Editing a minibinder against nicotinamide riboside kinase 2

The target was nicotinamide riboside kinase 2 from Hexamita inflata.

Target sequence: MKIFINGLSCSGKSTLSMKLAEQLNYKIIHTDDYYIDGYEGNWDEPQAFQINKLIEDINSQNDLIVEGIMSYFCVTLISNKENFKLIYIDQTIEKCFERRSKRKQALCCEQEYFQTIVIPGYQKYCKNLFNELKEIVQYEIIDMKSD

Starting binder: GPKLMPEGEFRRLEALVDEHGGNLRRRKERGEKPSEDDVATVYAAMLRAADFVDDDPAVKALYRAAVRLLVVYN

Co-folded model of the target and the binder:
């Protein structure tokens, strides 16, 4: 089984994904490991990633967790589509921004970057894509909003 | 204001998704490997549509069709 896990930046998706991989004895792929070195564009778009290498690596595995902002995008491109599942980590935008601000040093433009780059990418490649994929692929929503 | 896809661009992408998506569907029904060109064309349409999904209902429908083609028939 392949499990594709996504959520907004700092939603807890990476921590949950690593815990689940350990429990299942699955390998884990983090889409953040596939950025193009020295990319000078928008990092929350597919063009920022080594997509062909990422898809090749996913297709080489049977049991696998794929975690990251491009995980759902990969579902549209992988060749073996039998027996896989989506996990959506549901956390408030406010909490994610709060956690992100603590993890990164505050820059004068951090809020603008979050609103103009991070949120639009999340809307396109996580939320909107999840809304279409959940109609054809088994899924689970992990509600983190009360935590 | 709302972000709407220009009508000419929408009609072009709609026609491409219909033609290339039809090919993907027919090849899968025959047990054949999908054409790389058909996949790339539907994929490019999906990427372009993604910018308009929130505001343009016609493009949202096109986006949905492209996603389904890539997941089911690729």
């Amino acid at each position: 089984m392949k499990i594709f896990i996504n959520g907004l930046s700092c939603s807890g998706k990476s921590t949950l994904s690593m815990k689940l991989a350990e429990q299942l004895n699955y390998k884990i792929i983090h889409t953040d490991d596939y950025y193009i070195d020295g990319y000078e564009g928008n990092w929350d778009e597919p063009q920022a990633f080594q997509i062909n290498k990422l898809i090749e690596d996913i297709n080489s595995q049977n049991d696998l967790i794929v975690e990251g902002i491009m995980s759902y995008f990969c579902v549209t491109l992988i060749s073996n589509k039998e027996n896989f599942k989506l996990i959506y980590i549901d956390q408030t935008i406010e909490k994610c921004f709060e956690r992100r601000s603590k993890r990164k040093q505050a820059l004068c433009c951090e809020q603008e970057y979050f609103q103009t780059i991070v949120i639009p990418g999340y809307q396109k490649y996580c939320k909107n894509l999840f809304n279409e994929l959940k109609e054809i692929v088994q899924y689970e929503i992990i509600d983190m909003k009360s935590d | 204001g709302p972000k709407l896809m220009p009508e000419g661009e929408f009609r072009r992408l709609e026609a491409l998704v219909d033609e290339h998506g039809g090919n993907l569907r027919r090849r899968k029904e025959r047990g054949e490997k999908p054409s790389e060109d058909d996949v790339a064309t539907v994929y490019a349409a999906m990427l372009r549509a993604a910018d308009f999904v929130d505001d343009d209902p016609a493009v949202k429908a096109l986006y949905r069709a492209a996603v389904r083609l890539l997941v089911v028939y690729n």

Every structure and every verdict of better or worse below came from computed predictions of the interface, with no affinity measured.

1. The first variant carried Y43N, in the binder's second helix, where Tyr43 had rested against the target's Phe73 and Leu77. When this edit was introduced, the predicted complex was tighter. Asn43 kept both contacts and added a hydrogen bond to the target's Thr76. Elsewhere, binder Leu47 reached target Tyr125, and binder Asn74 hydrogen-bonded to the Thr76 backbone. The smaller amide probably gave Thr76 a polar partner while letting its neighbours settle in. This variant became the current lead.

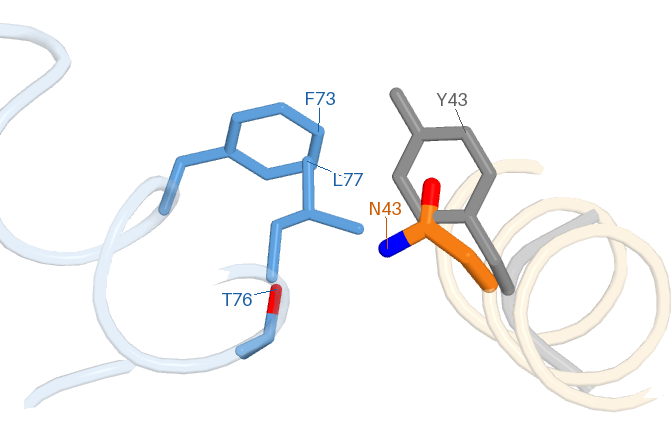
Y43N beside target Phe73, Thr76 and Leu77, with the old side chain gray, the new one orange and the target's residues blue. Only one of the repeated predictions is pictured each time, with dashes for its possible hydrogen bonds; some don't hold up in repeat predictions, and the text doesn't count them.

2. V42I, A44R, A45I and M46Y all fell in helix 2. Of the original residues only Met46 had steady contacts, with the target's Phe73 and Thr76. Carrying these edits, the binder was predicted to be far weaker than the current lead. Tyr46 kept those partners and reached target Leu129, but binder Asn43 lost target Leu77. A rigid ring may have fitted less well than flexible methionine, though the other edits could also have disturbed the helix.

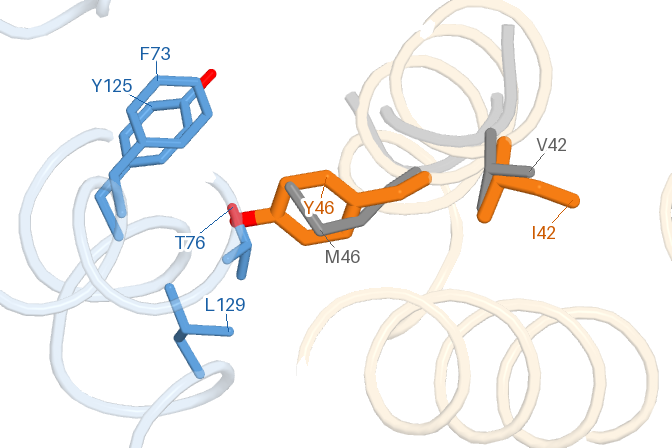
M46Y and V42I with target Phe73, Thr76, Tyr125 and Leu129.

3. This variant combined L47Y, V53T, Y63N and N74M. On the target, Leu47 had touched Phe73 and Tyr125, Val53 had met Asn128, Tyr63 had leaned on Glu132, and Asn74 had bonded to the Thr76 backbone. The set made for a far worse predicted binder. It could not be placed reliably on the target, so there were no new contacts to show which edit mattered.

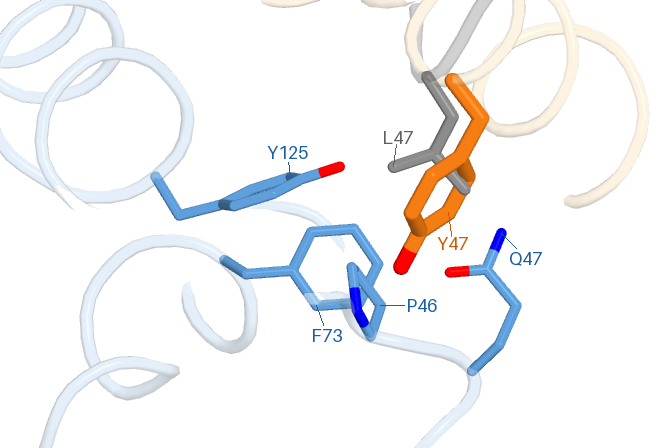
L47Y overlaid on the earlier design's pose, near target Pro46, Gln47, Phe73 and Tyr125.

4. Y63I changed only the helix 3 tyrosine that lay against the target's Glu132. With isoleucine introduced, the modelled complex was far weaker, and no dependable binding arrangement emerged. A short, beta-branched side chain probably could not replace the broad ring, whether against the target or in supporting the binder's own fold.

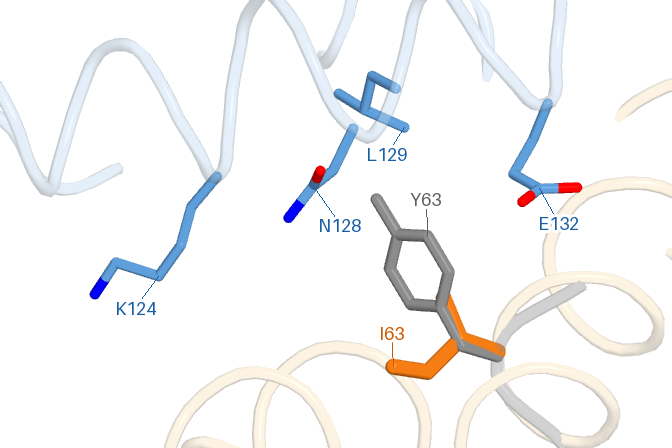
Y63I overlaid on the earlier pose, near target Lys124, Asn128, Leu129 and Glu132.

5. Next came N43Q, D51S, V67I and R68G. Asn43 had engaged target Phe73, Thr76 and Leu77, and Asp51 had formed a salt bridge with target Lys124. In helix 3, Val67 had touched target Glu132 and Leu133, and Arg68 target Ile136. With these edits, the binder was expected to be weaker than the current lead. Gln43 held only Leu77, while Ser51 and Gly68 merely grazed their partners. Ile67 added target Leu129, but binder Leu47 and Val53 lost target Tyr125 and Asn128, respectively. The scattered losses apparently outweighed the gain.

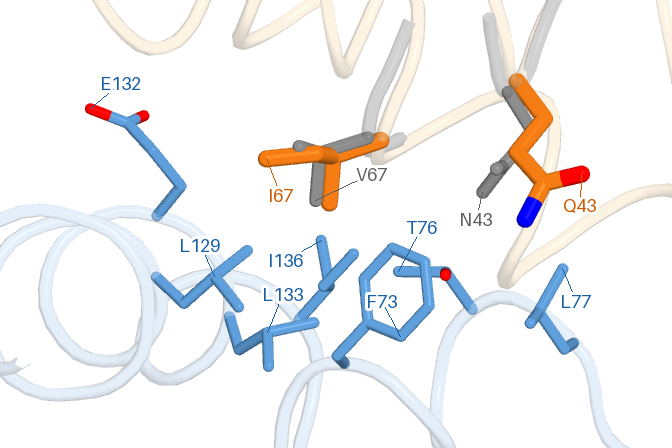
V67I and N43Q with target Phe73, Thr76, Leu77, Leu129, Glu132 and Leu133.

6. N43D, D54G, R68W and L70P were tried together. Asn43 and Asp54 had hydrogen-bonded to target Thr76 and Asn128, respectively, and Arg68 had touched target Ile136. Leu70 had sat against Thr76, with a backbone hydrogen bond to target Lys81. Against the target, these edits made for a much worse binder in the prediction, with no trustworthy placement. Proline inside helix 3 was a plausible cause, since it interrupts helical hydrogen bonding, but it was not tested alone.

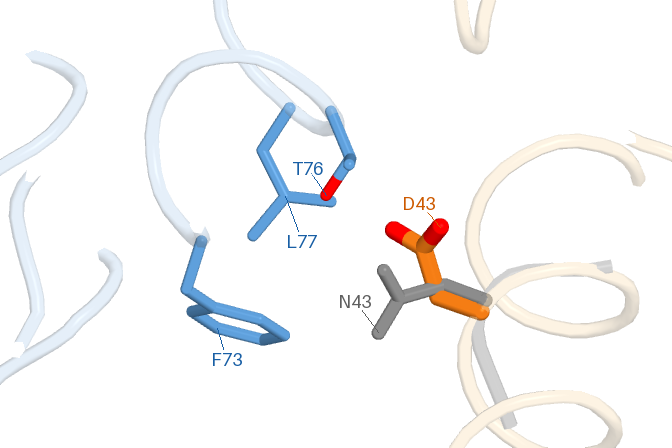
N43D overlaid on the earlier pose, near target Phe73, Thr76 and Leu77.

7. D51E, R64S, R68K and L70I altered the residues that formed salt bridges with target Lys124 and Glu132 and those that touched target Ile136 and Thr76. Once they were introduced, the computed complex was far weaker. Glu51 kept its salt bridge, Lys68 and Ile70 kept their packing, and binder Val71 gained target Lys81. However, Ser64 offered Glu132 only a hydrogen bond, position 70 lost its backbone bond, and binder Val53 and Asn74 lost their contacts. Giving up arginine's charge and reach may have contributed.

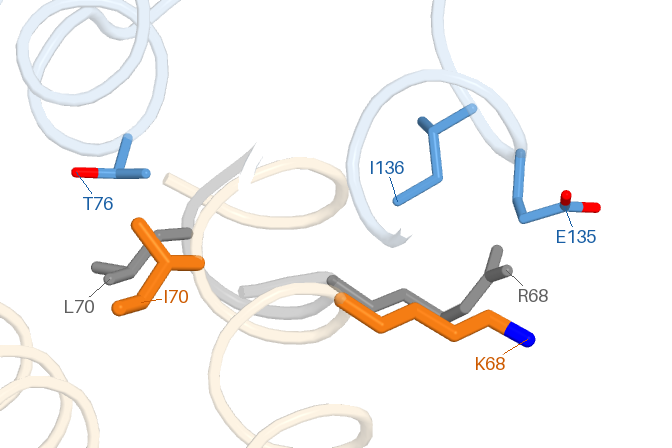
L70I and R68K with target Thr76, Glu135 and Ile136.

8. The edits here were N43H, M46N, R64T and V71I. Asn43 and Met46 had shared the target's Phe73 and Thr76, Arg64 had paired with target Glu132, and Val71 had touched target Ile136. Carrying this set, the binder was predicted to hold far more weakly than the current lead. Its position was too uncertain to read contacts from. Removing a hydrophobic side chain and a positive charge together could have weakened the grip of both helices.

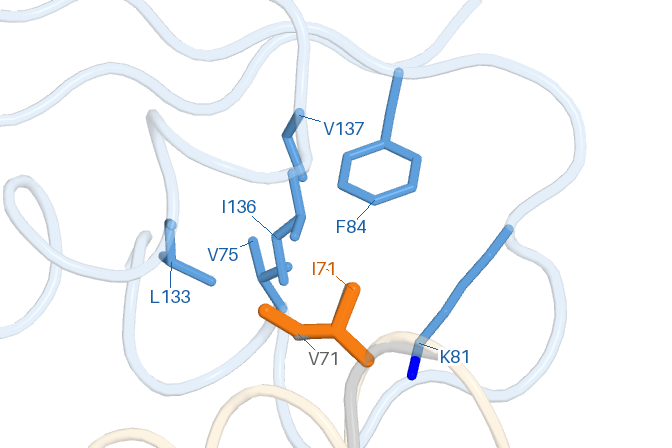
V71I overlaid on the earlier pose, near target Val75, Lys81, Leu133, Ile136 and Val137.

9. N43K, D54Y, Y63L and L70K replaced residues that had contacted the target at Thr76 (binder Asn43 and Leu70), Asn128 (binder Asp54) and Glu132 (binder Tyr63). The combination made for a far worse modelled binder, and no convincing complex was found. Lysines may have been costly to bury in the uncharged patch around Thr76, although losing the Tyr63 ring could have been enough.

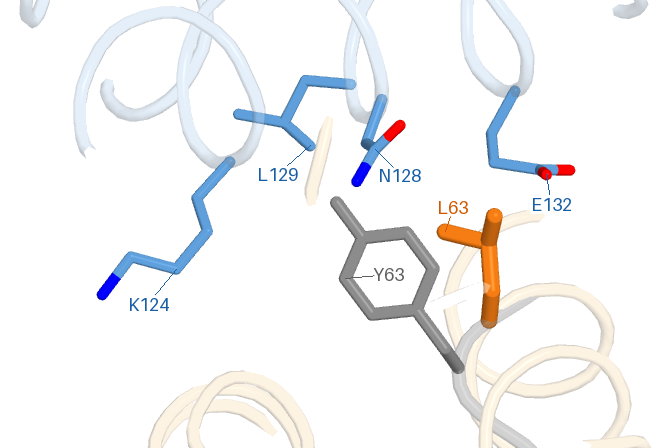
Y63L overlaid on the earlier pose, near target Lys124, Asn128, Leu129 and Glu132.

10. This variant carried L47F, K60I, Y63H and L70A. Lys60 had only brushed the target's Glu132, whereas Leu47, Tyr63 and Leu70 had packed against target Phe73, Glu132 and Thr76, respectively. When the edits went in, the predicted complex was much weaker and its geometry unresolved. Keeping a ring at position 63 did not rescue this combination, but the individual effects could not be separated.

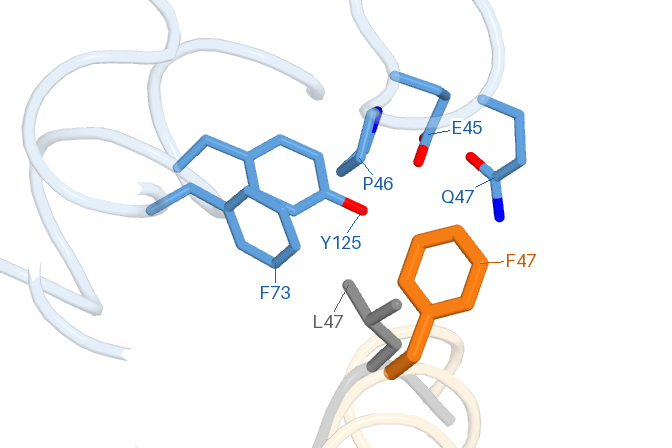
L47F overlaid on the earlier pose, near target Glu45, Pro46, Phe73 and Tyr125.

11. R64M came alone, at the helix 3 arginine that both lay along the target's Glu132 and formed a salt bridge with it. Carrying methionine, the binder was expected to be far weaker than the current lead. Met64 still touched Glu132, but the salt bridge was gone, and binder Val53 lost target Asn128. Because the packing at position 64 survived, the positive charge was probably what mattered there.

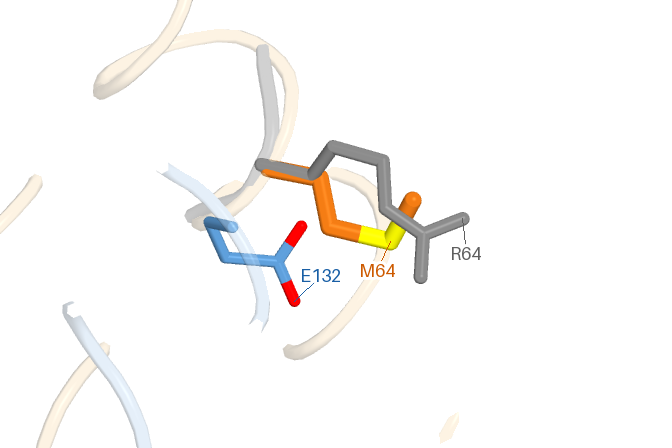
R64M beside target Glu132.

12. L70Y replaced the helix 3 leucine that touched target Thr76 and made a backbone hydrogen bond to target Lys81. Against the target, this made for a far worse predicted binder. No reliable bound position was obtained. Tyrosine may have been too bulky, and since the earlier variants with smaller or differently branched residues here also fared badly, the site may have needed leucine's particular shape.

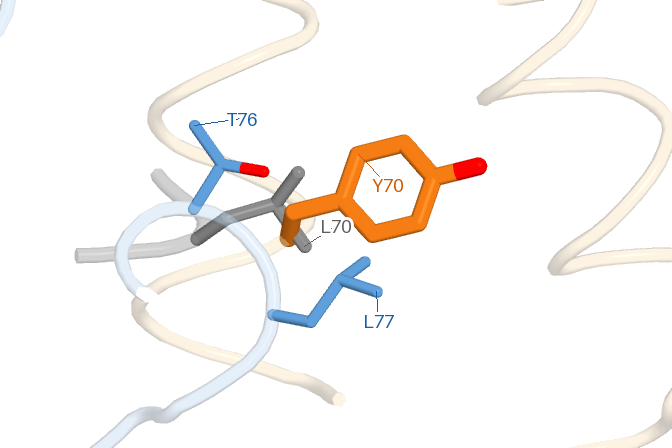
L70Y with target Thr76 and Leu77.

13. D18E, M46H, A58E and Y63R came as a group. Asp18 and Ala58 had no lasting target contact, Met46 had covered target Phe73 and Thr76, and Tyr63 had touched target Glu132. With the group introduced, the computed complex was far weaker. His46 left its old partners for target Leu129 and a hydrogen bond to Glu132. Arg63 formed a salt bridge with Glu132, while binder Arg64 switched to target Glu135. The new polar pairs seemed to displace existing interactions without making up for them.

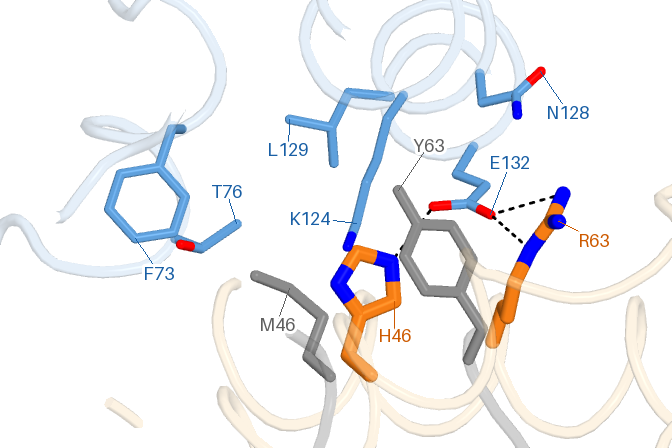
M46H and Y63R with target Phe73, Thr76, Leu129 and Glu132.

14. A50P, D54E, R64Y and L70V changed residues that had contacted the target's Lys124, Asn128, Glu132 and Thr76, in that order. Bearing these edits, the binder was modelled as much weaker than the current lead, with no clear docking position. Proline may have distorted helix 2, and the variant also lacked the charge at position 64 that R64M had suggested was important.

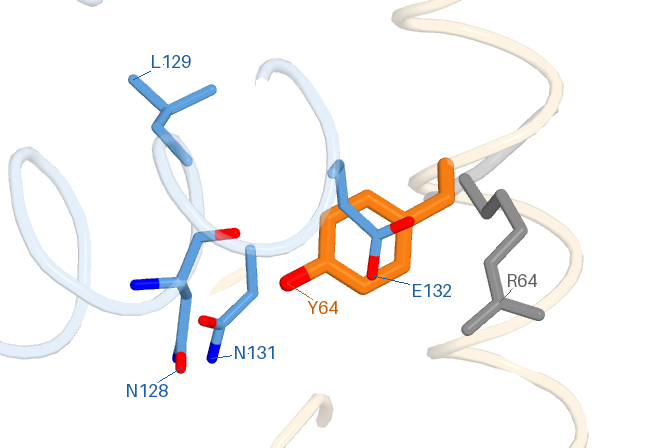
R64Y overlaid on the earlier pose, near target Asn128, Leu129, Asn131 and Glu132.

15. P6S and G8E, near the binder's N-terminus, were combined with D51E and F52Y in helix 2. Only Asp51 had a steady partner, through its salt bridge to target Lys124. These edits made for a better predicted binder, which became the current lead. Glu51 kept the bridge and also packed against Lys124, despite lying near the like charge of target Glu45. The other new residues made no steady target contact. Glutamate's extra methylene was a plausible source of the gain, but D51E was never isolated and had also appeared in the much weaker variant 7.

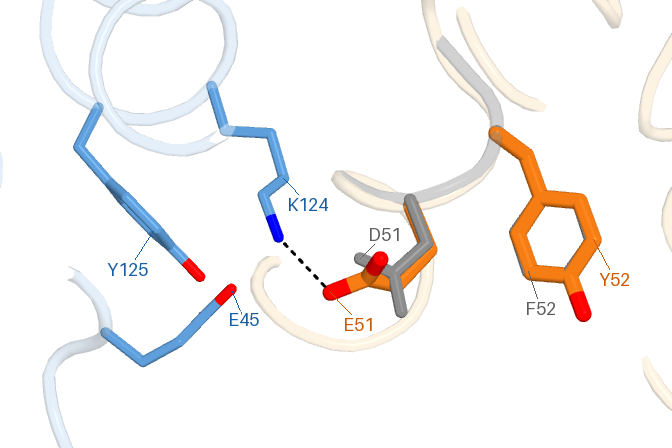
D51E and F52Y with target Glu45, Lys124 and Tyr125.

16. K33E, A45I, E51D and D54P were made on that new background. Lys33 and Ala45 had no regular target partners, Glu51 had engaged target Lys124, and Asp54, in a loop, had hydrogen-bonded to target Asn128. When these were introduced, the predicted complex was weaker. Asp51 retained the salt bridge without the extra packing, and Pro54 made no steady contact. Either loss could have explained the decline.

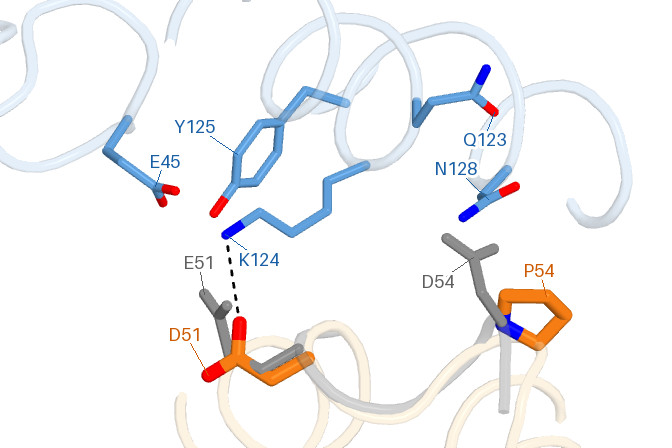
E51D and D54P with target Glu45, Gln123, Lys124, Tyr125 and Asn128.

17. A61E changed a helix 3 alanine that had no consistent contact with the target. Carrying it, the binder was predicted to be about the same as the current lead, and the edit was not kept. Glu61 found no steady partner either, so the added charge was probably tolerated because it lay outside the interface.

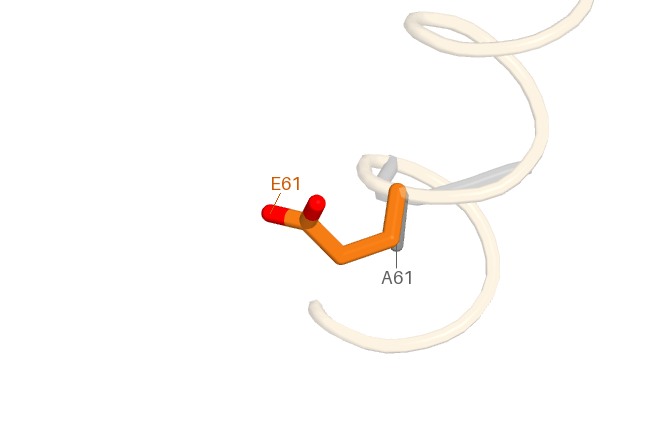
A61E, with no target residue near enough to be drawn.

18. L47A shortened the helix 2 leucine that lay against the target's Phe73 and Tyr125. Against the target, this made for a far worse computed binder. Ala47 no longer held either ring, and binder Asn74 lost its hydrogen bond to the target's Thr76 backbone. Leucine probably filled the space beside these aromatics and helped seat the rest of the binder.

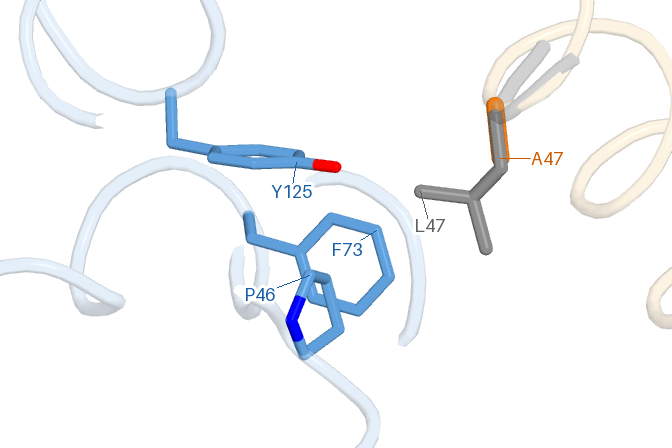
L47A with target Pro46, Phe73 and Tyr125.

The best design overall was variant 15, which carried Y43N together with P6S, G8E, D51E and F52Y. It was predicted to bind far better than the starting design, and its interface was modelled with confidence.

Final binder: GPKLMSEEEFRRLEALVDEHGGNLRRRKERGEKPSEDDVATVNAAMLRAAEYVDDDPAVKALYRAAVRLLVVYN

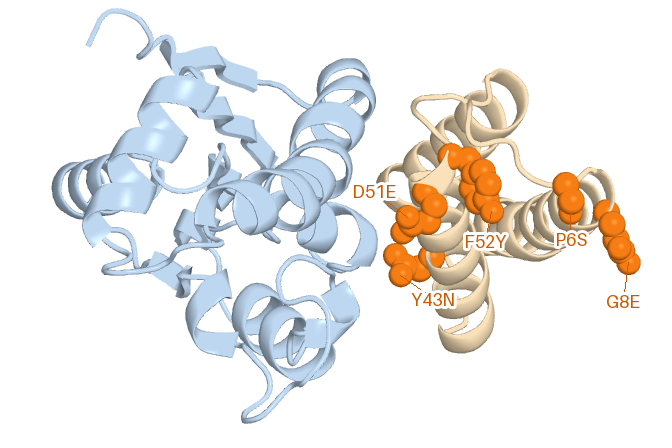
The whole final complex, with the target pale blue, the binder pale orange and side chains that differ from the start as orange spheres.

Along helix 2, the predictions favored a small neutral amide followed by aliphatic packing. Binder Asn43 hydrogen-bonded to target Thr76, Met46 covered target Phe73 and Thr76, and Leu47 met target Phe73 and Tyr125. Single edits supported Asn43 and Leu47, while the case for Met46 rested on combinations. So did the case for an acid at binder position 51, perhaps best as glutamate, facing target Lys124, and for the loop residues Val53 and Asp54 against target Asn128.

Along helix 3, they favored tyrosine at 63 and a long, positively charged arginine at 64, both against target Glu132, and leucine at 70 against target Thr76. A single replacement at any of these sharply weakened predicted binding. Binder Val67, Arg68 and Val71 completed the packing against target Leu129, Leu133 and Ile136, and binder Asn74 bonded to the Thr76 backbone.

The predictions argued against trimming the binder's Leu47, removing the Tyr63 ring, neutralizing Arg64 or putting a bulky ring in place of Leu70. Less directly, they also disfavored prolines in the contacting helices and trading established packing for new polar pairs.